The target was pseudoazurin from Alphaproteobacteria.

Target sequence: MFKTVSAALVAMLVFAGQASAADHVVEMLNRGSNGQPMQFEPAFLKIEPGDTVTFKSVQPGHNVISIDGMMPDGAKPFKSQVSKDFTITFERSGVYGYKCLPHYGMGMVGVIQVGDDTSNLEAAKGVRAPGRAGALFKELFGQVSG

Starting minibinder sequence: PYFDEEMFSMFGFSEKEIDEMLEDNRESREELERELEELAEDGGDEDEEESARRLLRELLEPEEFIEIKRRRLNQ

Computed backbone of the complex, before any changes:
Amino acid sequence: MFKTVSAALVAMLVFAGQASAADHVVEMLNRGSNGQPMQFEPAFLKIEPGDTVTFKSVQPGHNVISIDGMMPDGAKPFKSQVSKDFTITFERSGVYGYKCLPHYGMGMVGVIQVGDDTSNLEAAKGVRAPGRAGALFKELFGQVSG
Amino acid sequence: PYFDEEMFSMFGFSEKEIDEMLEDNRESREELERELEELAEDGGDEDEEESARRLLRELLEPEEFIEIKRRRLNQ
């Protein structure tokens, strides 16, 4: 009676407790579900080191490019070709700000928080952003937890 | 193009936002033009050149509508 429960339960708990890298999707849209033009969705994403993010080209005319000064020290800048799906693995913890190059001033921006080390957050907040991007970054950086 | 004058008007961009968007578009255009010059000098990747030219086109389409809106706000 007691012997049959222990072995099966322990084996399932051991395998269920192992963390694995997750795959995330951010859509590049001409119009977001919020009714605004030129959006990444979700615009804020918290992931773990080793996770991947795929930027999906739902409509053409968009790319994703990292913003200088909105990355942790030692992180590699990224830039996608226009109208193409783009997958990147984030290894280094920190706060990453990014844009669509032609739609930056319209507010086509996003923030990815990788892990819990947010030591570059204040530096990222200090980077000037044009048009609507500045207010959106203030909102997105406000979602960073740490 | 999806983004036209009617759609632009619907989103209610302020004069300050329009001015900042135009300045950012100019800076991005100059960066892309420098990238294209460097790729041409170094015998660059054809896919990178095509992407840069397409991005330049995407900048110019909304810039035209943004400039039209700015002139109307200043009347």
């Amino acid at each position: 009676m007691f012997k049959t429960v222990s072995a099966a339960l322990v084996a399932m708990l051991v395998f269920a407790g192992q963390a694995s890298a997750a795959d995330h999707v951010v859509e590049m849209l001409n119009r977001g579900s919020n009714g605004q033009p030129m959006q990444f969705e979700p615009a804020f994403l918290k992931i773990e080191p080793g996770d991947t993010v795929t930027f999906k080209s739902v409509q053409p005319g968009h790319n994703v490019i990292s913003i200088d000064g909105m990355m942790p020290d030692g992180a590699k800048p990224f830039k996608s070709q226009v109208s193409k799906d783009f997958t990147i693995t984030f290894e280094r913890s920190g706060v990453y700000g990014y844009k669509c190059l032609p739609h930056y001033g319209m507010g086509m921006v996003g923030v990815i928080q990788v892990g819990d080390d947010t030591s570059n957050l204040e530096a990222a907040k200090g980077v000037r952003a044009p048009g609507r991007a500045g207010a959106l970054f203030k909102e997105l950086f406000g979602q960073v937890s740490g | 193009p999806y983004f036209d004058e009617e759609m632009f008007s619907m989103f209610g961009f302020s004069e300050k936002e329009i001015d900042e968007m135009l300045e950012d578009n100019r800076e991005s255009r100059e960066e892309l033009e420098r990238e294209l010059e460097e790729l041409a000098e170094d015998g660059g990747d054809e896919d990178e050149e095509e992407s840069a030219r397409r991005l330049l086109r995407e900048l110019l389409e909304p810039e035209e509508f943004i400039e039209i809106k700015r002139r109307r706000l200043n009347q």

Every structure and outcome here is computational, decided by prediction rather than by an assay.

The first variant was F11L/E20L/E35K. Binder F11 had rested on target Q36 and P37, with a backbone hydrogen bond to R132. Binder E20 had met target P130 and hydrogen-bonded to the G131 backbone, and binder E35 had formed a salt bridge with target K79. Predicted affinity fell steeply from that of the parent sequence, here the starting design. No reliable pose emerged. Placing a lysine opposite K79 may have turned attraction into repulsion, although the three edits could not be separated.

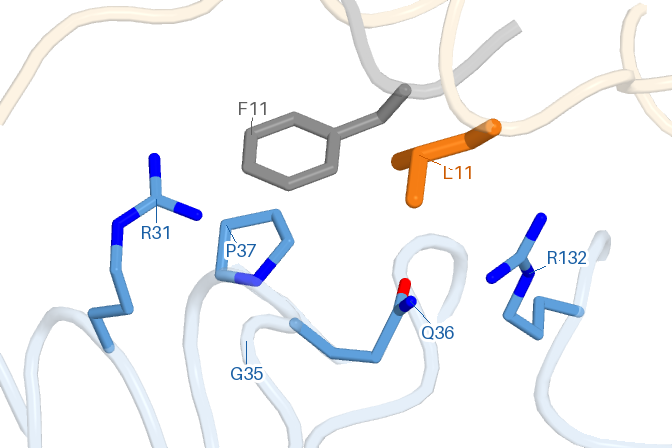
F11L near target Q36, P37 and R132, with the old side chain gray, the new one orange and target residues blue. Here and below, any dashes link polar atoms that lie close in one sampled model; the text goes by what most predictions agree on, which may be fewer bonds.

L59G removed a side chain in the binder's third helix that had lain against target P102. Set against the parent sequence, the variant was predicted to bind more weakly. Glycine only grazed P102, the pose shifted, and binder L55 and E58 lost contacts too. The leucine probably steadied this stretch of helix on the proline ring.

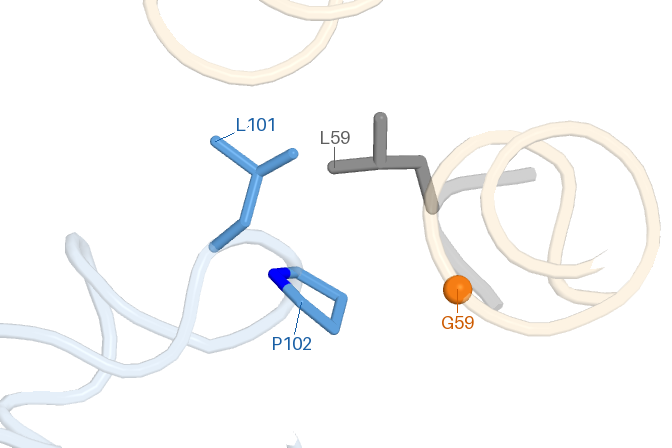
L59G beside target L101 and P102.

L55G made the same truncation one turn earlier, where leucine had touched target N63, V82 and P102. The expected effect was neither stronger nor weaker binding. Glycine scarcely reached V82 and P102, but binder E31 gained a salt bridge with target K79, and binder R54 met target P60 and G61. These gains may have offset the loss.

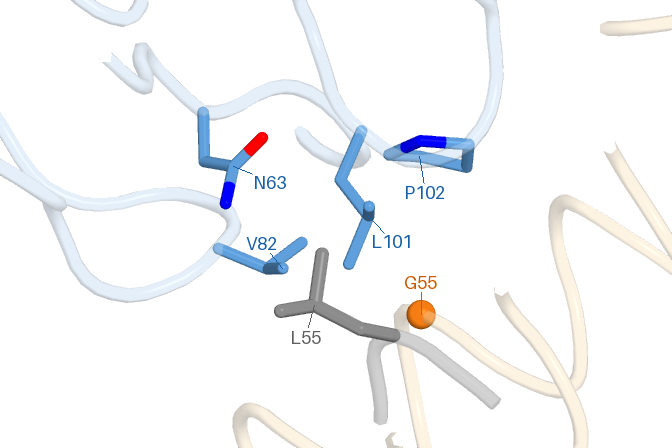
L55G among target N63, V82, L101 and P102.

F11V/E35Y shrank the binder residue on target Q36 and P37 and replaced the partner of target K79 with tyrosine. Computed affinity declined sharply from the parent sequence. The variant had no dependable placement on the target. Tyrosine cannot supply the charge for a salt bridge, but this variant alone could not show which edit was responsible.

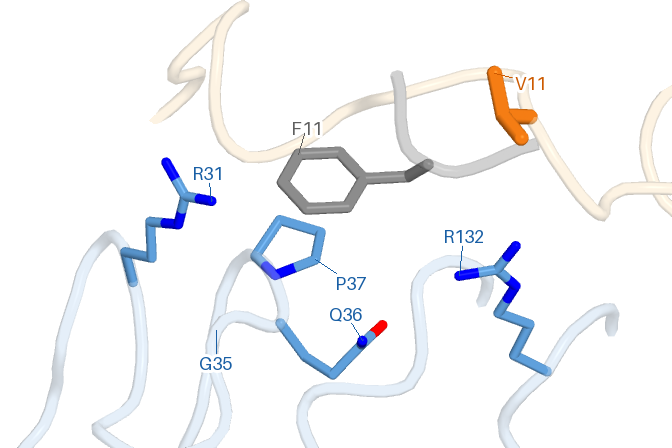
F11V near target Q36, P37 and R132, with the variant laid onto the earlier design's pose.

R54I replaced a binder arginine that had leaned on target V82. Variant and parent sequence were predicted to bind about equally. Isoleucine kept the contact, suggesting that it needed only a nonpolar surface, which arginine's stem already provided.

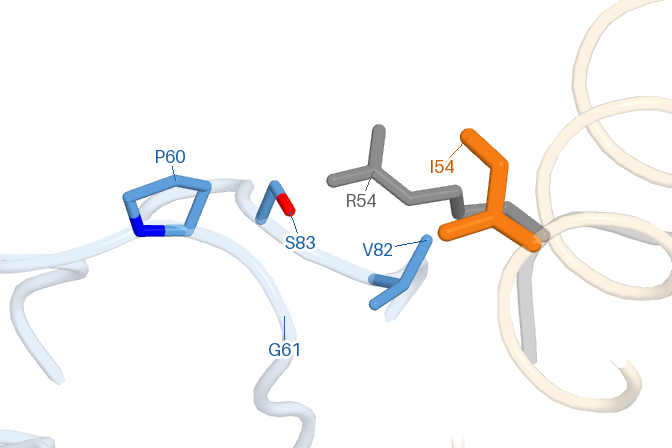
R54I near target P60, G61, V82 and S83.

E27W put tryptophan in the binder's second helix, at a position with no lasting target contact. The modelled effect was much weaker binding. No trustworthy pose remained, and the contacts offered no explanation for so large a loss.

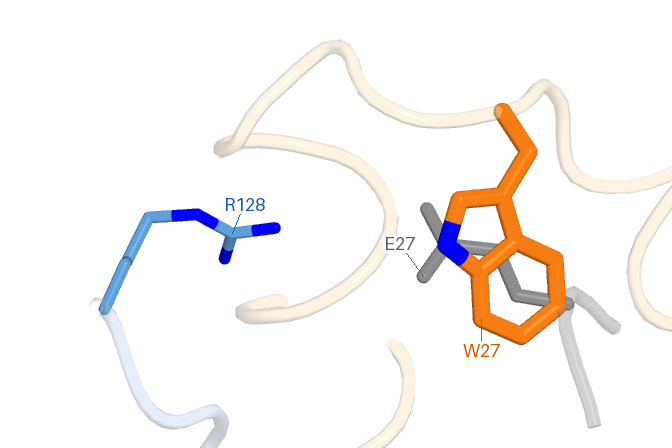
E27W near target R128, with the variant laid onto the earlier design's pose.

G12E altered a binder loop glycine whose backbone had hydrogen-bonded to target R132. Predicted affinity showed no real departure from the parent sequence. The glutamate made no steady contact, while binder E17 lost its salt bridge to R132 and binder F13 left target M106. New contacts from binder M7 to target R31, and from binder F8 to M106, perhaps compensated.

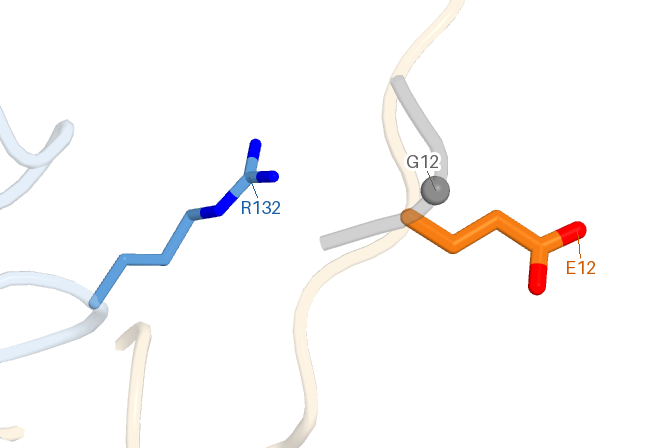
G12E beside target R132.

M21R/E58N changed two helices at once. Binder M21 had covered target G105 and M106, and binder E58 had lain on target G61 and P102. This variant was expected to bind far more weakly than the parent sequence. It could not be placed with confidence. A positive charge may have suited the nonpolar patch at M106 poorly, or asparagine may have covered P102 less well.

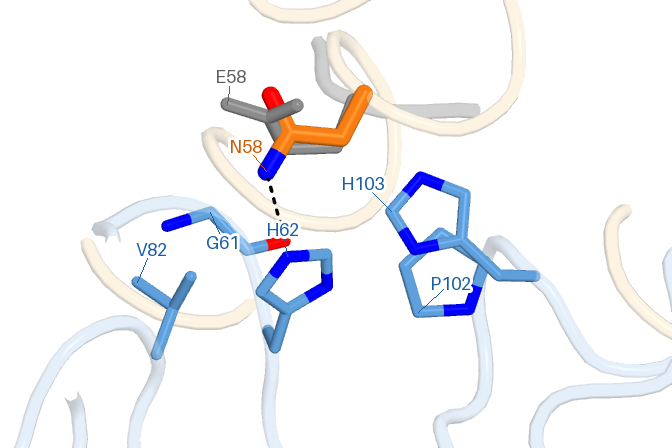
E58N near target G61, P102 and H103.

F11V was then tried alone, at the binder position that had touched target Q36, P37 and R132. The predicted effect was stronger binding, and the variant became the parent sequence. Valine retained only P37, and binder F3 lost target M38 and M106, so the contacts did not explain the gain. The result did implicate E35Y in the earlier decline of F11V/E35Y, supporting a role for the salt bridge to target K79.

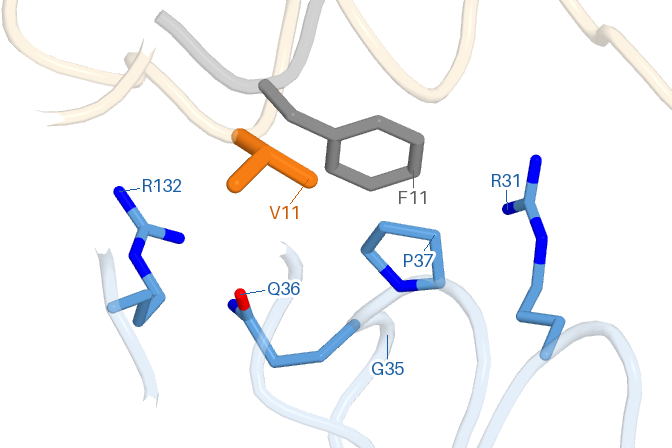
F11V near target Q36, P37 and R132.

In M7L/E46P/P62V, only binder M7 had held steady contacts, with target R31 and P37. Computed affinity improved on the parent sequence, and all three edits were carried forward. Leucine kept both contacts, P46 stayed clear of the target, and V62 reached target M106 as binder L60 withdrew from it. Better nonpolar fit or a change in the third helix could have helped, but no edit was tested separately.

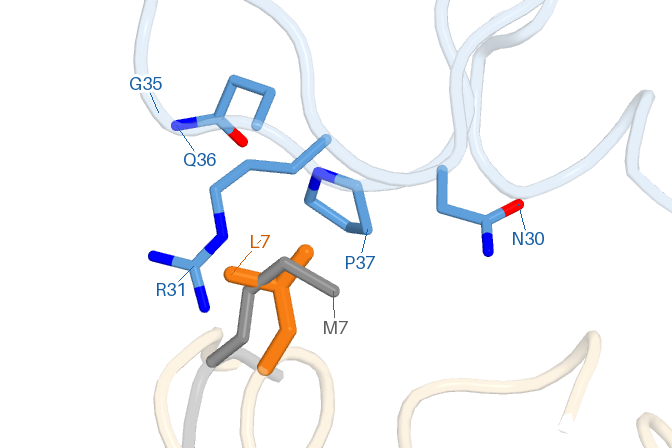
M7L near target R31 and P37.

E17L/M21N/D24T reworked the second helix. Binder E17 had touched target G131 and formed a salt bridge with R132, while binder M21 had covered target G105 and M106, and binder D24 target P130. Relative to the parent sequence, the variant was predicted to bind less tightly. L17 kept only G131, N21 hydrogen-bonded to the G105 backbone but left M106, and T24 added target Y104. Binder F13 and E20 each lost a contact as well. The new hydrogen bond apparently could not make up for the losses around it.

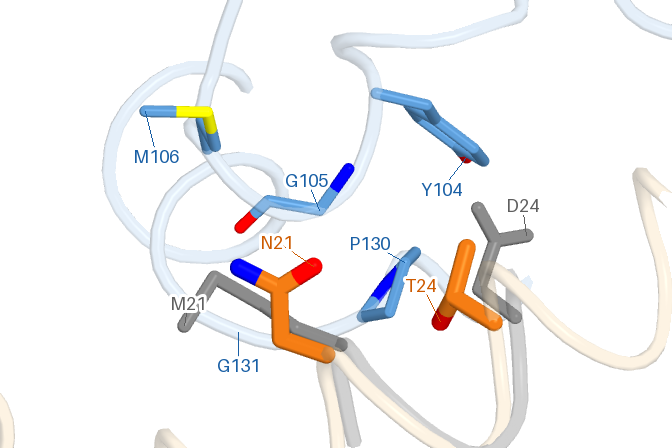
D24T and M21N near target Y104, G105, M106, P130 and G131.

D47G removed a binder side chain that had only brushed target Q81. Binding was expected to stay about the same. Glycine was equally marginal there, suggesting that the aspartate had contributed little.

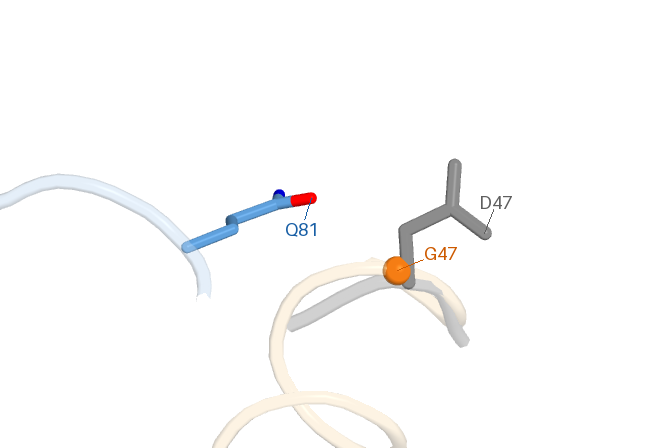
D47G near target Q81.

L7N/M21Y/S28I replaced binder L7 on target R31 and P37, binder M21 on target G105 and M106, and binder S28 on target L101. Modelled affinity dropped far below that of the parent sequence. N7 hydrogen-bonded to R31 but left P37, Y21 met G105 and G131 and bonded to the M106 backbone, and I28 stayed on L101. Binder V11 also lost P37, and binder G12 lost its bond to target R132. Uncovering P37 and loosening the loop plausibly outweighed the added hydrogen bonds.

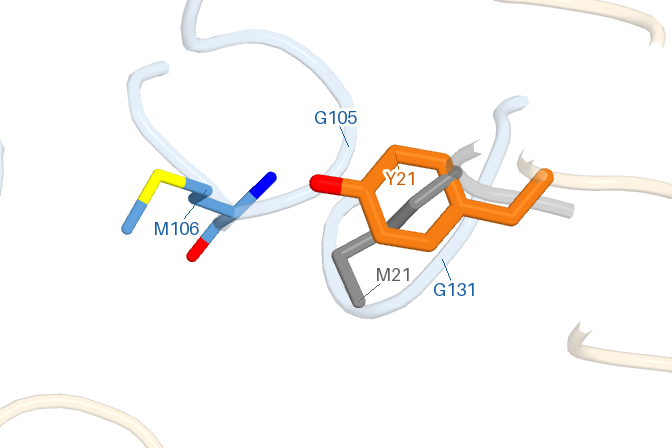
M21Y beside target G105, M106 and G131.

E17Q/E58I removed two negative charges from the binder, one near target G131 and paired with R132, the other lying on target G61 and P102. The variant was predicted to bind more tightly and took over as the parent sequence. Q17 traded the salt bridge for a hydrogen bond to the G131 backbone, and I58 kept both contacts. Binder V11 gained R132, and binder M21 moved from target M106 to G131. Isoleucine probably suited the glycine and proline surface better than a carboxylate did, though either edit could have supplied the gain.

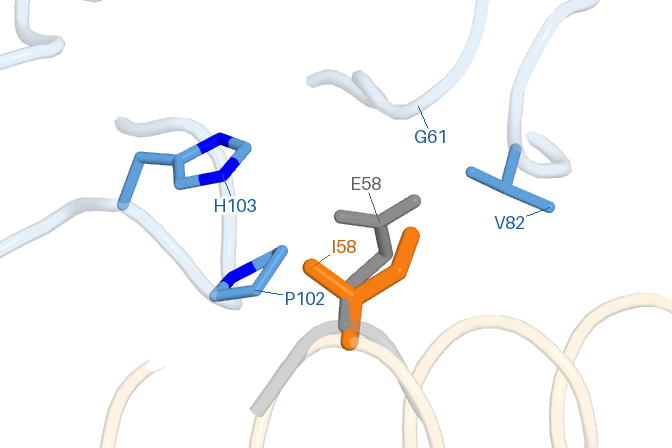
E58I near target G61, V82, P102 and H103.

S51N lengthened a binder residue that had touched target Q81 and hydrogen-bonded to the V82 backbone. The computed effect on binding was negligible. Asparagine preserved both interactions, although binder L55 lost target N63. Either small polar residue seemed adequate.

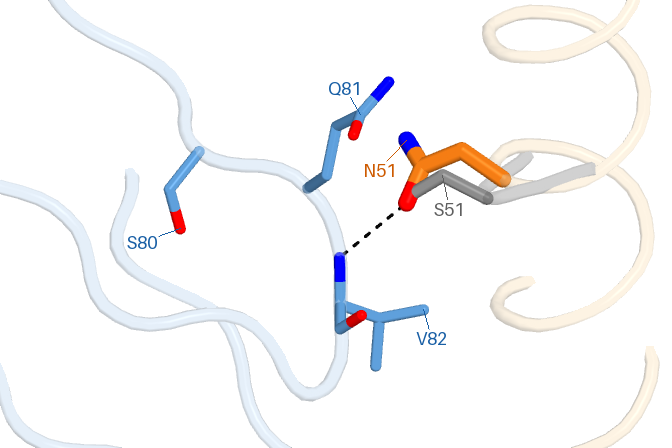
S51N beside target S80, Q81 and V82.

D47L offered a hydrophobic side chain where the binder's aspartate had skimmed target Q81. Predicted affinity stayed level with the parent sequence. Leucine came into no fuller contact, so the position probably lay too far toward the rim to matter.

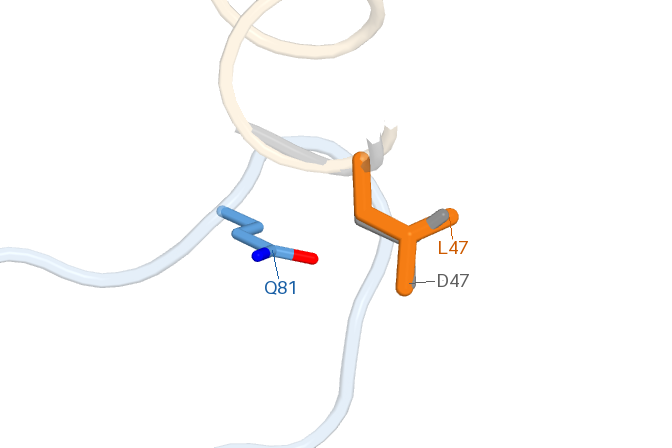
D47L near target Q81.

E20Q/S28W/I58S changed binder E20 at target P130 and G131, binder S28 at target L101, and binder I58 at target G61 and P102. Compared with the parent sequence, the variant was expected to bind much more weakly. Q20 gave up its backbone hydrogen bond and moved to target R128, W28 spread across L101, Y104 and P130, and S58 kept only P102. Binder D24 exchanged P130 for a salt bridge with R128, and binder L32 left L101. The tryptophan may have displaced its neighbors while serine thinned the packing at P102.

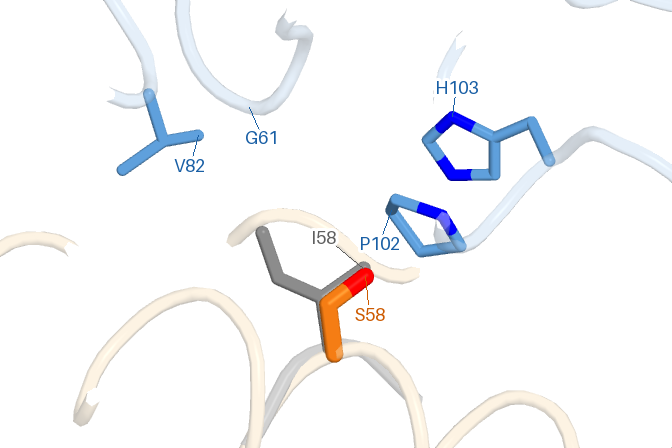
I58S near target G61, V82, P102 and H103.

E15R/E61A replaced two binder glutamates that had made no persistent target contact. Binding was predicted to be essentially unchanged. Neither new residue engaged the target, which likely explained the tolerance, although binder Y2 and F3 rearranged their contacts.

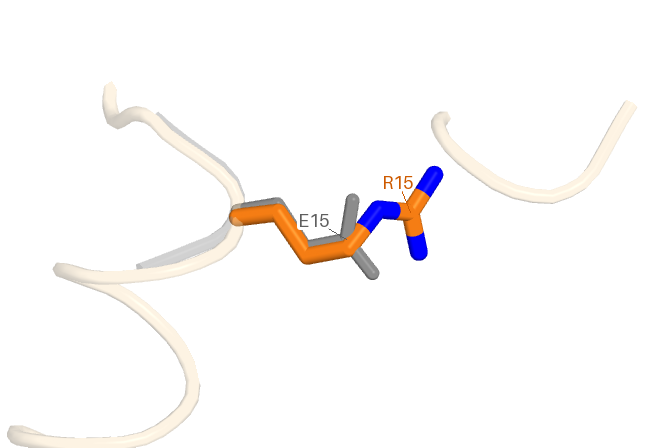
E15R, with no target residue close enough to be drawn.

R54I was tried again on the current parent sequence, where the binder arginine still rested on target V82. Computed affinity again held steady. Isoleucine kept V82, and binder F13 and M21 regained target M106 without evident benefit. The positive charge appeared dispensable in both backgrounds.

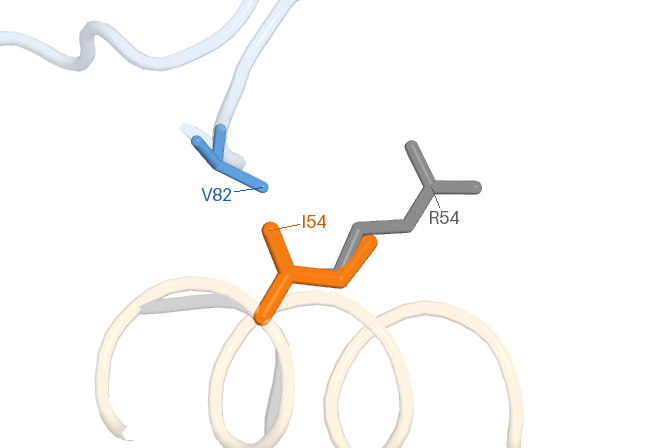
R54I beside target V82.

The best design overall carried M7L/F11V/E17Q/E46P/E58I/P62V. It had a confidently modelled interface and was predicted to bind far better than the starting design.

Final minibinder sequence: PYFDEELFSMVGFSEKQIDEMLEDNRESREELERELEELAEDGGDPDEEESARRLLRILLEVEEFIEIKRRRLNQ

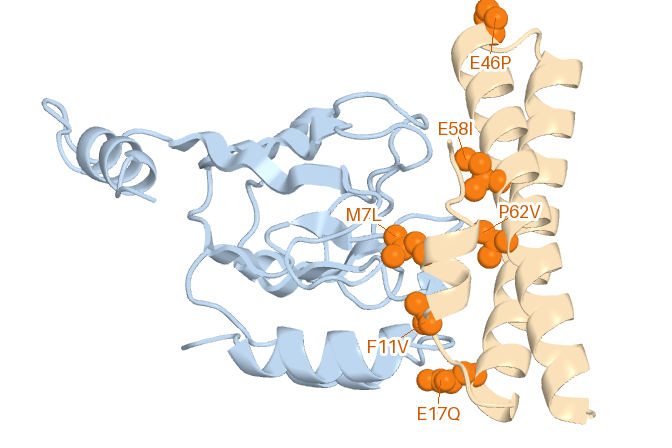
The whole final complex, with the target pale blue, the binder pale orange and side chains that differ from the start as orange spheres.

The predictions favored nonpolar cover for the target's prolines and their neighbors. At target P37, that meant leucine and valine at binder positions 7 and 11, with valine preferred to phenylalanine at 11. At target P102, it meant binder L59, whose removal weakened predicted binding, and probably isoleucine at 58. Methionine at binder position 21, over target G105, and a small residue at 28, beside target L101, also seemed preferable, although their replacements always came with other edits.

Among polar contacts, the predictions favored an acid at binder position 35 facing target K79, and were consistent with keeping hydrogen bonds from binder Q17 and E20 to the target G131 backbone. A salt bridge to target R132 was not required. Binder positions 12, 15, 47, 51, 54, 55 and 61 tolerated the edits tried. The changes to avoid were glycine at 59, tryptophan at 27 and, less certainly, loss of the acid at 35, bulk at 28, or short polar residues at 7, 21 and 58.